# Substitutions in an antibody Fv against ribonuclease Z

The target is ribonuclease Z from an Oscillospiraceae bacterium.

Target sequence: MKMFICTDKNGGTAFADRRQSSDSAVRKKIFEITGGKPLYLNSYSAQQFEDKSGLIISEDFISNMHKGDFCFAENTCPDLSLFDELYIFNWNRNYPADKYFEPAPAFKRVKSEKFTGTSHDKITLTVYRREAK

Starting heavy chain (HC) and light chain (LC), each numbered sequentially: VH: EVQLQESGPSLVKPSQTLSLTCSVTGDSATYGPWSWIRKFPGNKLEYMGYIDFVGDTDYHPSLKSRISITRDTSKNQYYLQLNSVTTEDTATYYCASGNLDVWGAGTTVTVSS VL: DIVLTQSPATLSVTPGDSVSLSCRASQSIFKFLHWYQQKSHESPRLLIKYASELESGIPSRFSGSGSGTDFTLSINSVETEDFGMYFCQQNLNQILTFGGGTKLEIK

Predicted structure:
Amino acid sequence: MKMFICTDKNGGTAFADRRQSSDSAVRKKIFEITGGKPLYLNSYSAQQFEDKSGLIISEDFISNMHKGDFCFAENTCPDLSLFDELYIFNWNRNYPADKYFEPAPAFKRVKSEKFTGTSHDKITLTVYRREAK
Amino acid sequence: EVQLQESGPSLVKPSQTLSLTCSVTGDSATYGPWSWIRKFPGNKLEYMGYIDFVGDTDYHPSLKSRISITRDTSKNQYYLQLNSVTTEDTATYYCASGNLDVWGAGTTVTVSS
Amino acid sequence: DIVLTQSPATLSVTPGDSVSLSCRASQSIFKFLHWYQQKSHESPRLLIKYASELESGIPSRFSGSGSGTDFTLSINSVETEDFGMYFCQQNLNQILTFGGGTKLEIK
Repeated sequence: MKMFICTDKNGGTAFADRRQSSDSAVRKKIFEITGGKPLYLNSYSAQQFEDKSGLIISEDFISNMHKGDFCFAENTCPDLSLFDELYIFNWNRNYPADKYFEPAPAFKRVKSEKFTGTSHDKITLTVYRREAK
Repeated sequence: EVQLQESGPSLVKPSQTLSLTCSVTGDSATYGPWSWIRKFPGNKLEYMGYIDFVGDTDYHPSLKSRISITRDTSKNQYYLQLNSVTTEDTATYYCASGNLDVWGAGTTVTVSS
Repeated sequence: DIVLTQSPATLSVTPGDSVSLSCRASQSIFKFLHWYQQKSHESPRLLIKYASELESGIPSRFSGSGSGTDFTLSINSVETEDFGMYFCQQNLNQILTFGGGTKLEIK
């Protein structure tokens, strides 16, 4: 399975169960990468999407996902053992945080790129792949 | 706007390898995924497989033993190889965007002695 | 594999008629069903995405409906430029599949 996640400069993901930030350029990039296939997410995350047509909304969305499916995780972090790819959008800013995310050691960086956000000057996308043994 | 163009031979002999190139240009040319589709005589479409943003591939199970999709990201080119072709592989071959909203013009390949 | 069954195989109409084309999925695909038009010597063109969402630049006489297993493409007042092949396509699963197509032809 494959996961999209957003972090600040220090790996922060949330404060008081709320996302740190959002950006329409990140949402656009997500759908470009999925190619219009389903994006699994909870109802909190779905609220930021104006067009919900490509979404599968479920509070326990992990249980409904199959190999190769994409999810978007914000205020919850799924069991990373189920995932083979991580797509991390870094805000390149510091935000208040009480939750943090970093890739487990089995994940290796395979791609990194920067792009201009709608409300952020620069967003860094880093892609990680689980190393096969 | 993304634009796609297929190129390659129009005639291939049975048992040979069919090799096609998809050239991608335009604003989102580097983001993929990119798909290969073919249309048989009789107007039947078959999704063959794709290559994604990080180079991962997935193939139609009936083709998995003889298909390969690869890329050269420095050229924004995506390659289809189909090994051990037969006359049943005669089709028009398309490349398309991952959500299949943008298609190339297609290239007709005949497999014949 | 998810099998998509289109009916009818051929539909002969006069310009100005209104028509409906059927696509049935072998299992629920929610709204992950898309419609394409292909005219002779042209590439497929996306008409409808996610069962009912009209693609930008497509005339409003085209509409889509359905969810789950039963889907319909409707053309209100067929024009001469609408004749050709129509395909449904699903992208719920990693293995995308197409329907067998419906040929819309002049009577």

All structures and binding outcomes here are computed predictions, without experimental support.

## 1. HC Pro33 and LC Phe32

The first variant puts phenylalanine in place of HC Pro33, which rests on target Gly35, and aspartate in place of LC Phe32, which covers target Pro38, Gly54 and Ile56. With the starting design as the baseline, the pair sharply lowers predicted affinity. No reliable pose emerges; crowding or charge on a nonpolar patch could be responsible.

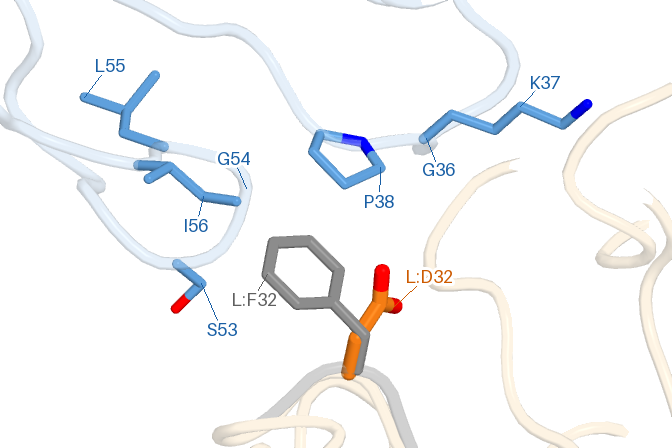
Aspartate (orange) in place of LC Phe32 (gray), overlaid on the earlier pose beside target Pro38, Gly54 and Ile56 (blue). Here and below, any dashes link polar atoms that lie close in one sampled model; only those that persist from model to model count as bonds in the text.

## 2. HC Tyr50 and LC Phe32

Histidine in place of HC Tyr50, which grazes target Lys2 and Lys37, accompanies leucine in place of LC Phe32. Modelled binding moves steeply downward. The histidine still grazes Lys37, while the leucine keeps target Pro38 and Ile56 but loses Gly54, perhaps because spanning this patch takes a flat ring.

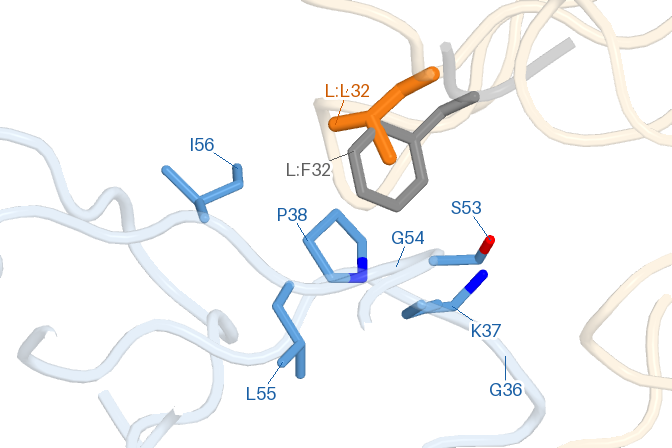
Leucine in place of LC Phe32, beside target Pro38, Gly54 and Ile56.

## 3. HC Gly32 and HC Phe53

Tyrosine goes in place of HC Gly32, which skims target Glu32 and Ile33, and valine in place of HC Phe53, which contacts target Lys111, Glu113, Leu125 and Val127. Together they compromise predicted affinity. The tyrosine meets Glu32, but the valine reaches only target Tyr87, and HC Pro33 leaves target Gly35. Either reduced packing or a displaced loop could explain this.

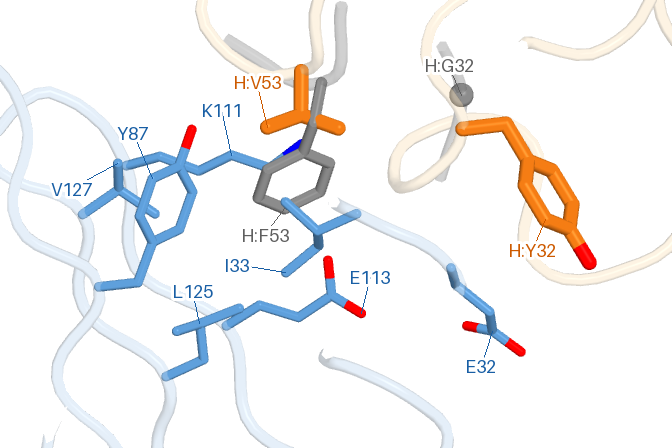
Valine in place of HC Phe53 and tyrosine in place of HC Gly32, with target Glu32, Tyr87 and Lys111.

## 4. HC Asp52 and HC Asn99

This variant has asparagine in place of HC Asp52, salt-bridged to target Lys2 near Glu85, and aspartate in place of HC Asn99, whose backbone hydrogen-bonds to target Gly35. Predicted affinity goes down sharply. Without a dependable pose, the two charge changes cannot be disentangled.

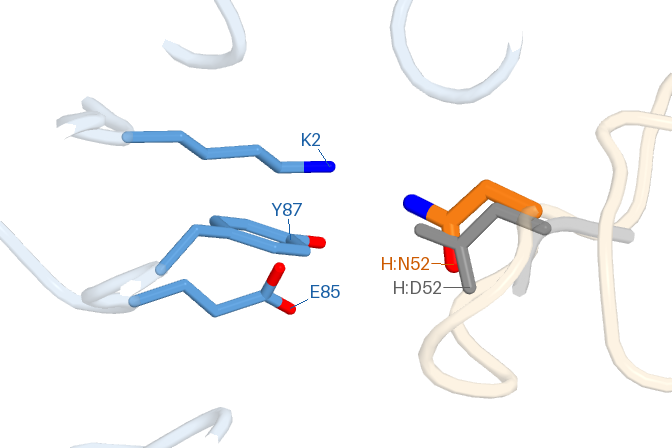
Asparagine in place of HC Asp52, overlaid on the earlier pose beside target Lys2 and Glu85.

## 5. HC Val54

Aspartate is tried in place of HC Val54, which lies against target Val127. Relative to the baseline, it greatly lowers expected affinity. The complex is not confidently placed; a carboxylate probably pays heavily for shedding water against a nonpolar side chain.

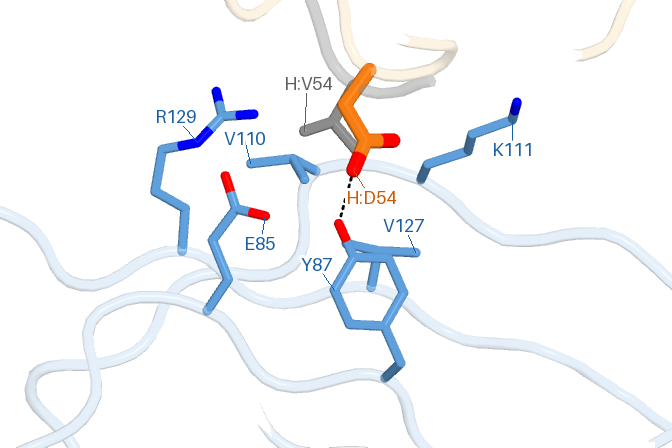
Aspartate in place of HC Val54, near target Glu85 and Val127.

## 6. LC Tyr50

Threonine stands in place of LC Tyr50, which hydrogen-bonds to the target Gly36 backbone and lies across Ser53 and Gly54. Per the model, binding moves far downward. No trustworthy pose results, and threonine is probably too short to make both interactions.

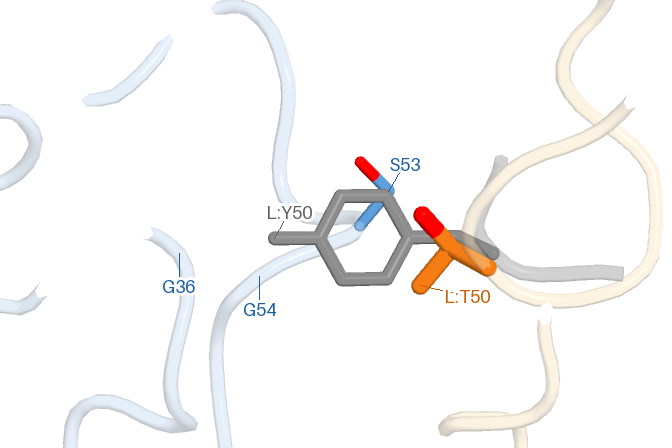
Threonine in place of LC Tyr50, near target Gly36, Ser53 and Gly54.

## 7. HC Gly32

Leucine goes in place of HC Gly32, which scarcely reaches target Glu32 and Ile33. Introduced alone, it improves predicted affinity and enters the baseline. The leucine rests on Glu32, and HC Tyr31 gains packing with target Ile33 and Leu125, apparently outweighing lost hydrogen bonds to target Lys29 and Gly35.

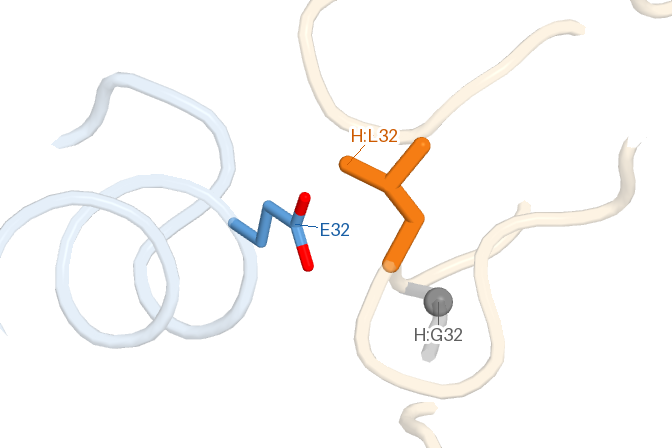
Leucine in place of HC Gly32, beside target Glu32.

## 8. HC Asp56 and HC Asn99

Serine goes in place of both HC Asp56, salt-bridged to target Arg129 but close to acidic Glu85, and HC Asn99, now resting on target Gly35. Predicted affinity goes up, and both are kept. HC Ser56 hydrogen-bonds to Glu85 and Arg129, HC Ser99 retains Gly35, and LC Gln94 gains hydrogen bonds to target Lys37 and Gly68. Relieved repulsion is plausible, although neither substitution is isolated.

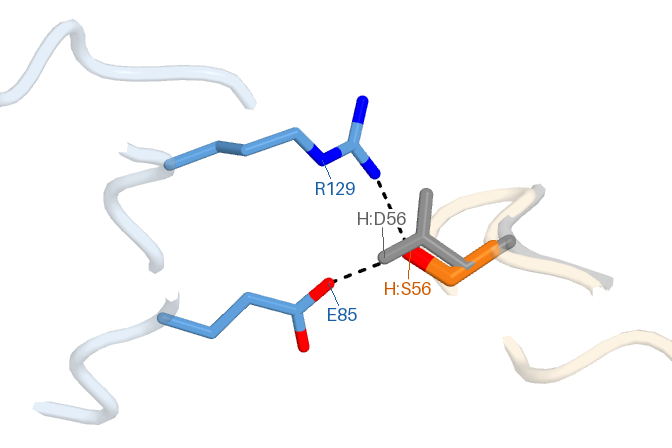
Serine in place of HC Asp56, beside target Glu85 and Arg129.

## 9. HC Asp52

Arginine is put in place of HC Asp52, the partner of target Lys2. Against the new baseline, this greatly lowers predicted affinity. The arginine presses on Lys2, and HC Phe53, Val54 and Ser56 each lose contact with a target residue, suggesting that bulk and like charge disturb the loop.

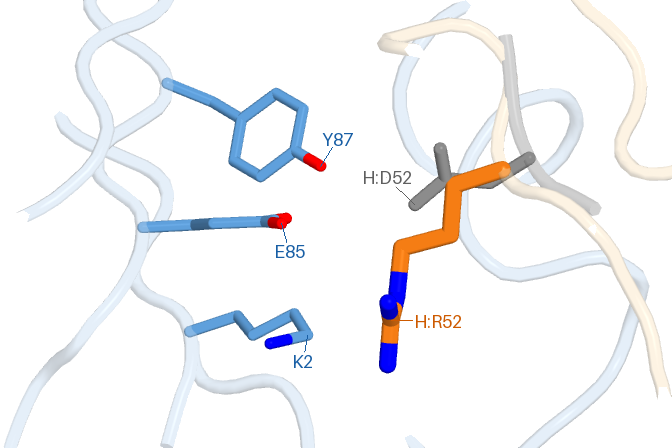
Arginine in place of HC Asp52, near target Lys2 and Glu85.

## 10. HC Phe53 and LC Lys31

Histidine goes in place of HC Phe53, now against target Ile33, Tyr87, Lys111 and Val127, and glutamine in place of LC Lys31, hydrogen-bonded to the target Lys52 backbone. Computed binding moves downward. The glutamine bonds to the backbone of target Ser53 and Leu55, but the histidine keeps only Ile33 and Tyr87, and that thinner packing may dominate.

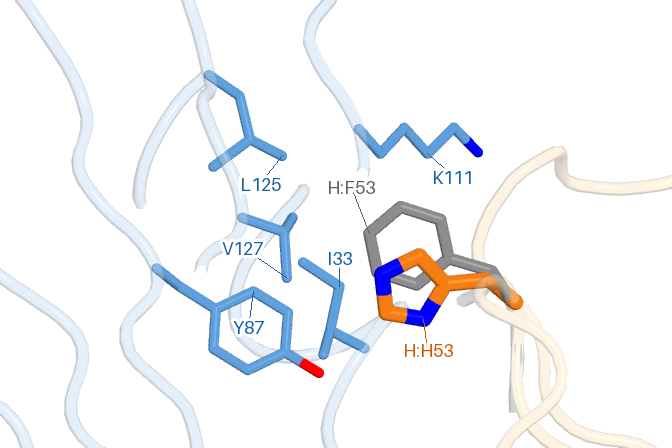
Histidine in place of HC Phe53, among target Ile33, Tyr87, Lys111 and Val127.

## 11. HC Phe53

Histidine in place of HC Phe53 is next tried alone at the same site. The resulting predicted affinity is severely compromised. Histidine contacts target Ile33 and Tyr87 and makes a backbone hydrogen bond to target Lys111, while HC Asp52 loses its salt bridge. A polar ring seems ill suited here, and LC Gln31 may have softened the previous loss.

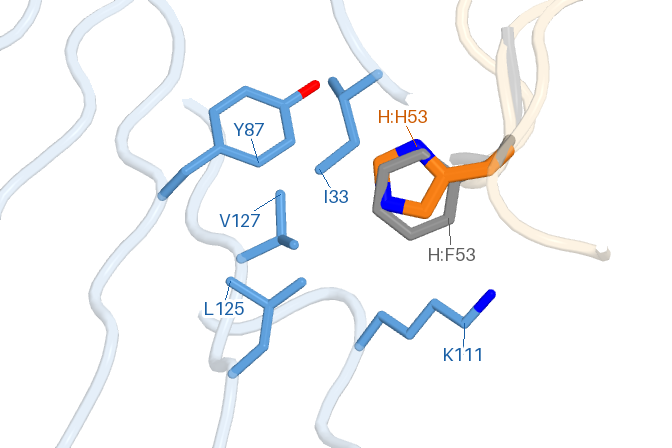
Histidine in place of HC Phe53, with target Ile33, Tyr87 and Lys111.

## 12. HC Pro33 and LC Phe32

Alanine goes in place of HC Pro33, on target Gly35, and proline in place of LC Phe32, on target Pro38, Gly54 and Ile56. Predicted affinity goes down steeply. The pose is uncertain, but losing the aromatic ring or reshaping either loop could be costly.

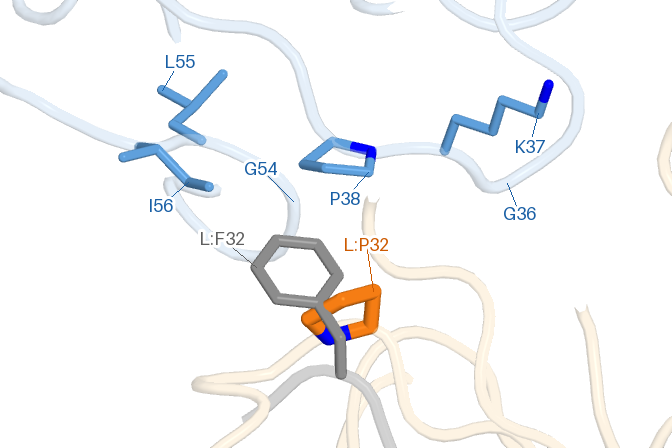
Proline in place of LC Phe32, near target Pro38, Gly54 and Ile56.

## 13. HC Ala29 and LC Lys31

Serine in place of HC Ala29, which brushes target Glu32, joins glutamine in place of LC Lys31, bonded to the target Lys52 backbone. Compared with the baseline, the pair raises predicted affinity and is carried forward. The serine hydrogen-bonds to Glu32, and the glutamine to the backbone of target Ser53 and Leu55. These bonds apparently outweigh losing the HC Asp52 salt bridge and the contact of HC Phe53 with target Val127.

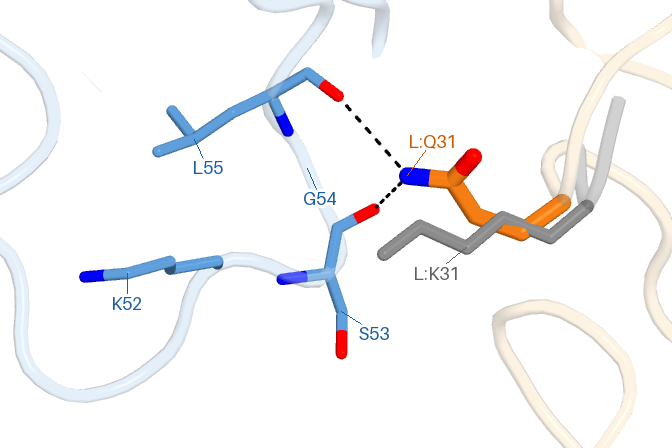
Glutamine in place of LC Lys31, beside target Lys52, Ser53 and Leu55.

## 14. LC Leu96

Methionine goes in place of LC Leu96, at the edge of target Lys37. Modelled binding moves neither appreciably up nor down, and leucine stays. Methionine makes the same glancing contact, so the position appears peripheral.

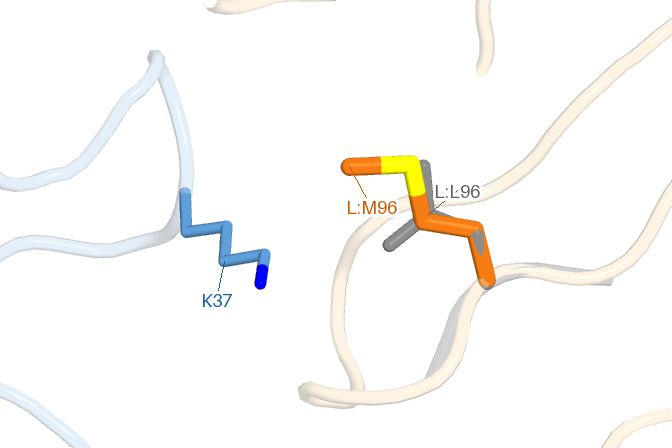
Methionine in place of LC Leu96, near target Lys37.

## 15. HC Ser99 and LC Phe32

Alanine in place of HC Ser99, now only skimming target Gly35 and Gly36, accompanies leucine in place of LC Phe32, on target Pro38, Gly54 and Ile56. Together they leave expected affinity badly compromised. The alanine gains a backbone hydrogen bond to Gly35, but the leucine misses Gly54. The parallel with variant 2 implicates leucine without isolating it.

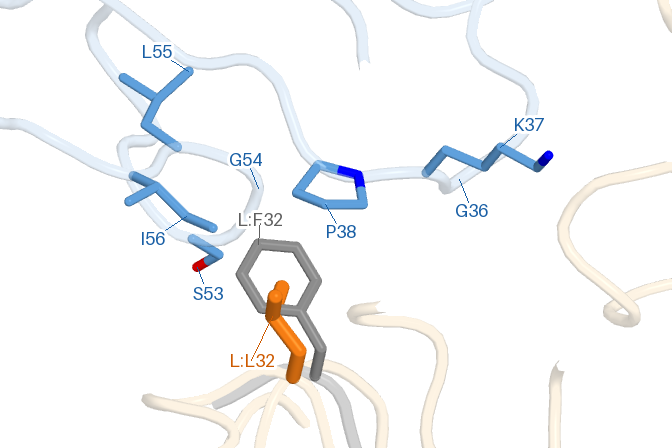
Leucine in place of LC Phe32, with target Pro38, Gly54 and Ile56.

## 16. HC Gly98 and LC Tyr50

Asparagine goes in place of both HC Gly98, just touching target Gly35, and LC Tyr50, which engages target Gly36, Ser53 and Gly54. Predicted affinity goes down sharply. HC Asn98 meets Gly35, but LC Asn50 keeps only Ser53, and HC Ser29 loses its hydrogen bond. As with threonine, a short side chain probably cannot match the reach of tyrosine.

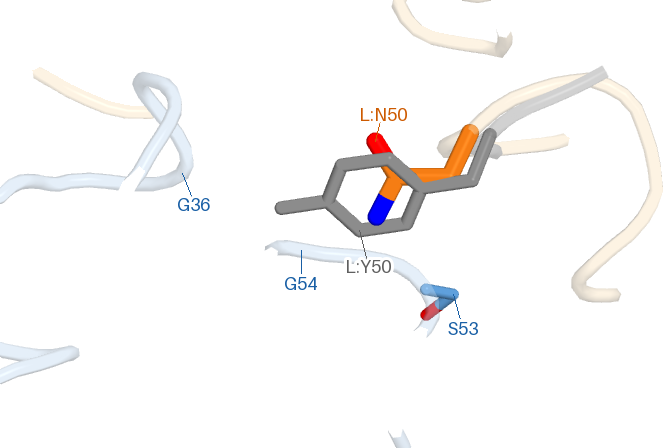
Asparagine in place of LC Tyr50, near target Gly36, Ser53 and Gly54.

## 17. HC Asp52

Leucine is put in place of HC Asp52, now near target Glu85 without its salt bridge. Against the baseline, it greatly lowers predicted affinity. Leucine only grazes target Ile33, the pose shifts, and HC Phe53 and Val54 lose packing. The aspartate's own contacts do not explain this; it may support the loop's shape.

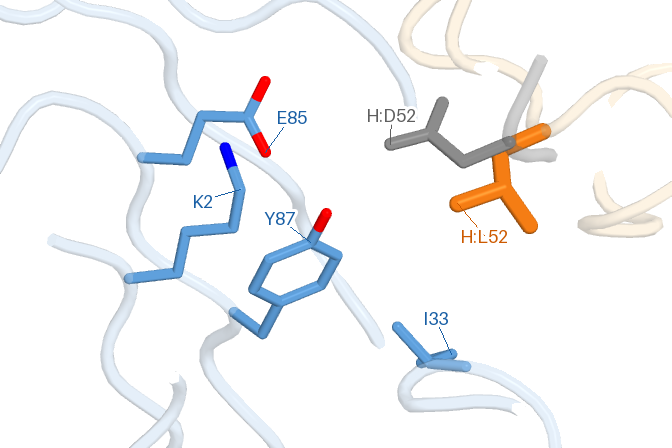
Leucine in place of HC Asp52, near target Lys2, Ile33 and Glu85.

## The final design and what the target favors

Variant 13 is the best overall, with a confidently modelled interface and predicted binding far above the start. It carries HC Ser29, Leu32, Ser56 and Ser99, and LC Gln31.

Final sequence: VH: EVQLQESGPSLVKPSQTLSLTCSVTGDSSTYLPWSWIRKFPGNKLEYMGYIDFVGSTDYHPSLKSRISITRDTSKNQYYLQLNSVTTEDTATYYCASGSLDVWGAGTTVTVSS VL: DIVLTQSPATLSVTPGDSVSLSCRASQSIFQFLHWYQQKSHESPRLLIKYASELESGIPSRFSGSGSGTDFTLSINSVETEDFGMYFCQQNLNQILTFGGGTKLEIK

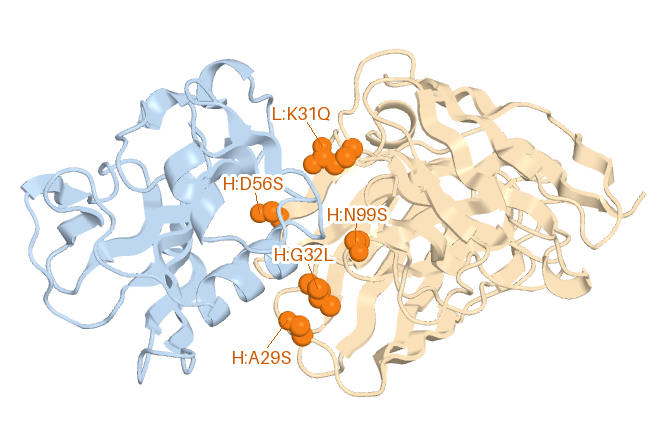
The final complex, with the target pale blue, the binder pale orange and the substituted side chains as orange spheres.

The predictions favor aromatic anchors: LC Phe32 over target Pro38, Gly54 and Ile56; LC Tyr50 reaching the target Gly36 backbone; and HC Phe53 among target Ile33, Tyr87, Lys111 and Leu125. Nonpolar HC Val54 and Leu32 extend the packing, alongside HC Tyr31 and Pro33.

Around these, the predictions favor neutral hydrogen-bonding side chains, although each was introduced with a second substitution: HC Ser56 between target Glu85 and Arg129, HC Ser29 at target Glu32, and LC Gln31 along the target backbone at Ser53 and Leu55. They argue against smaller or more polar anchors, a negative charge at HC position 54, and replacing HC Asp52, even though it sits near an acidic target residue.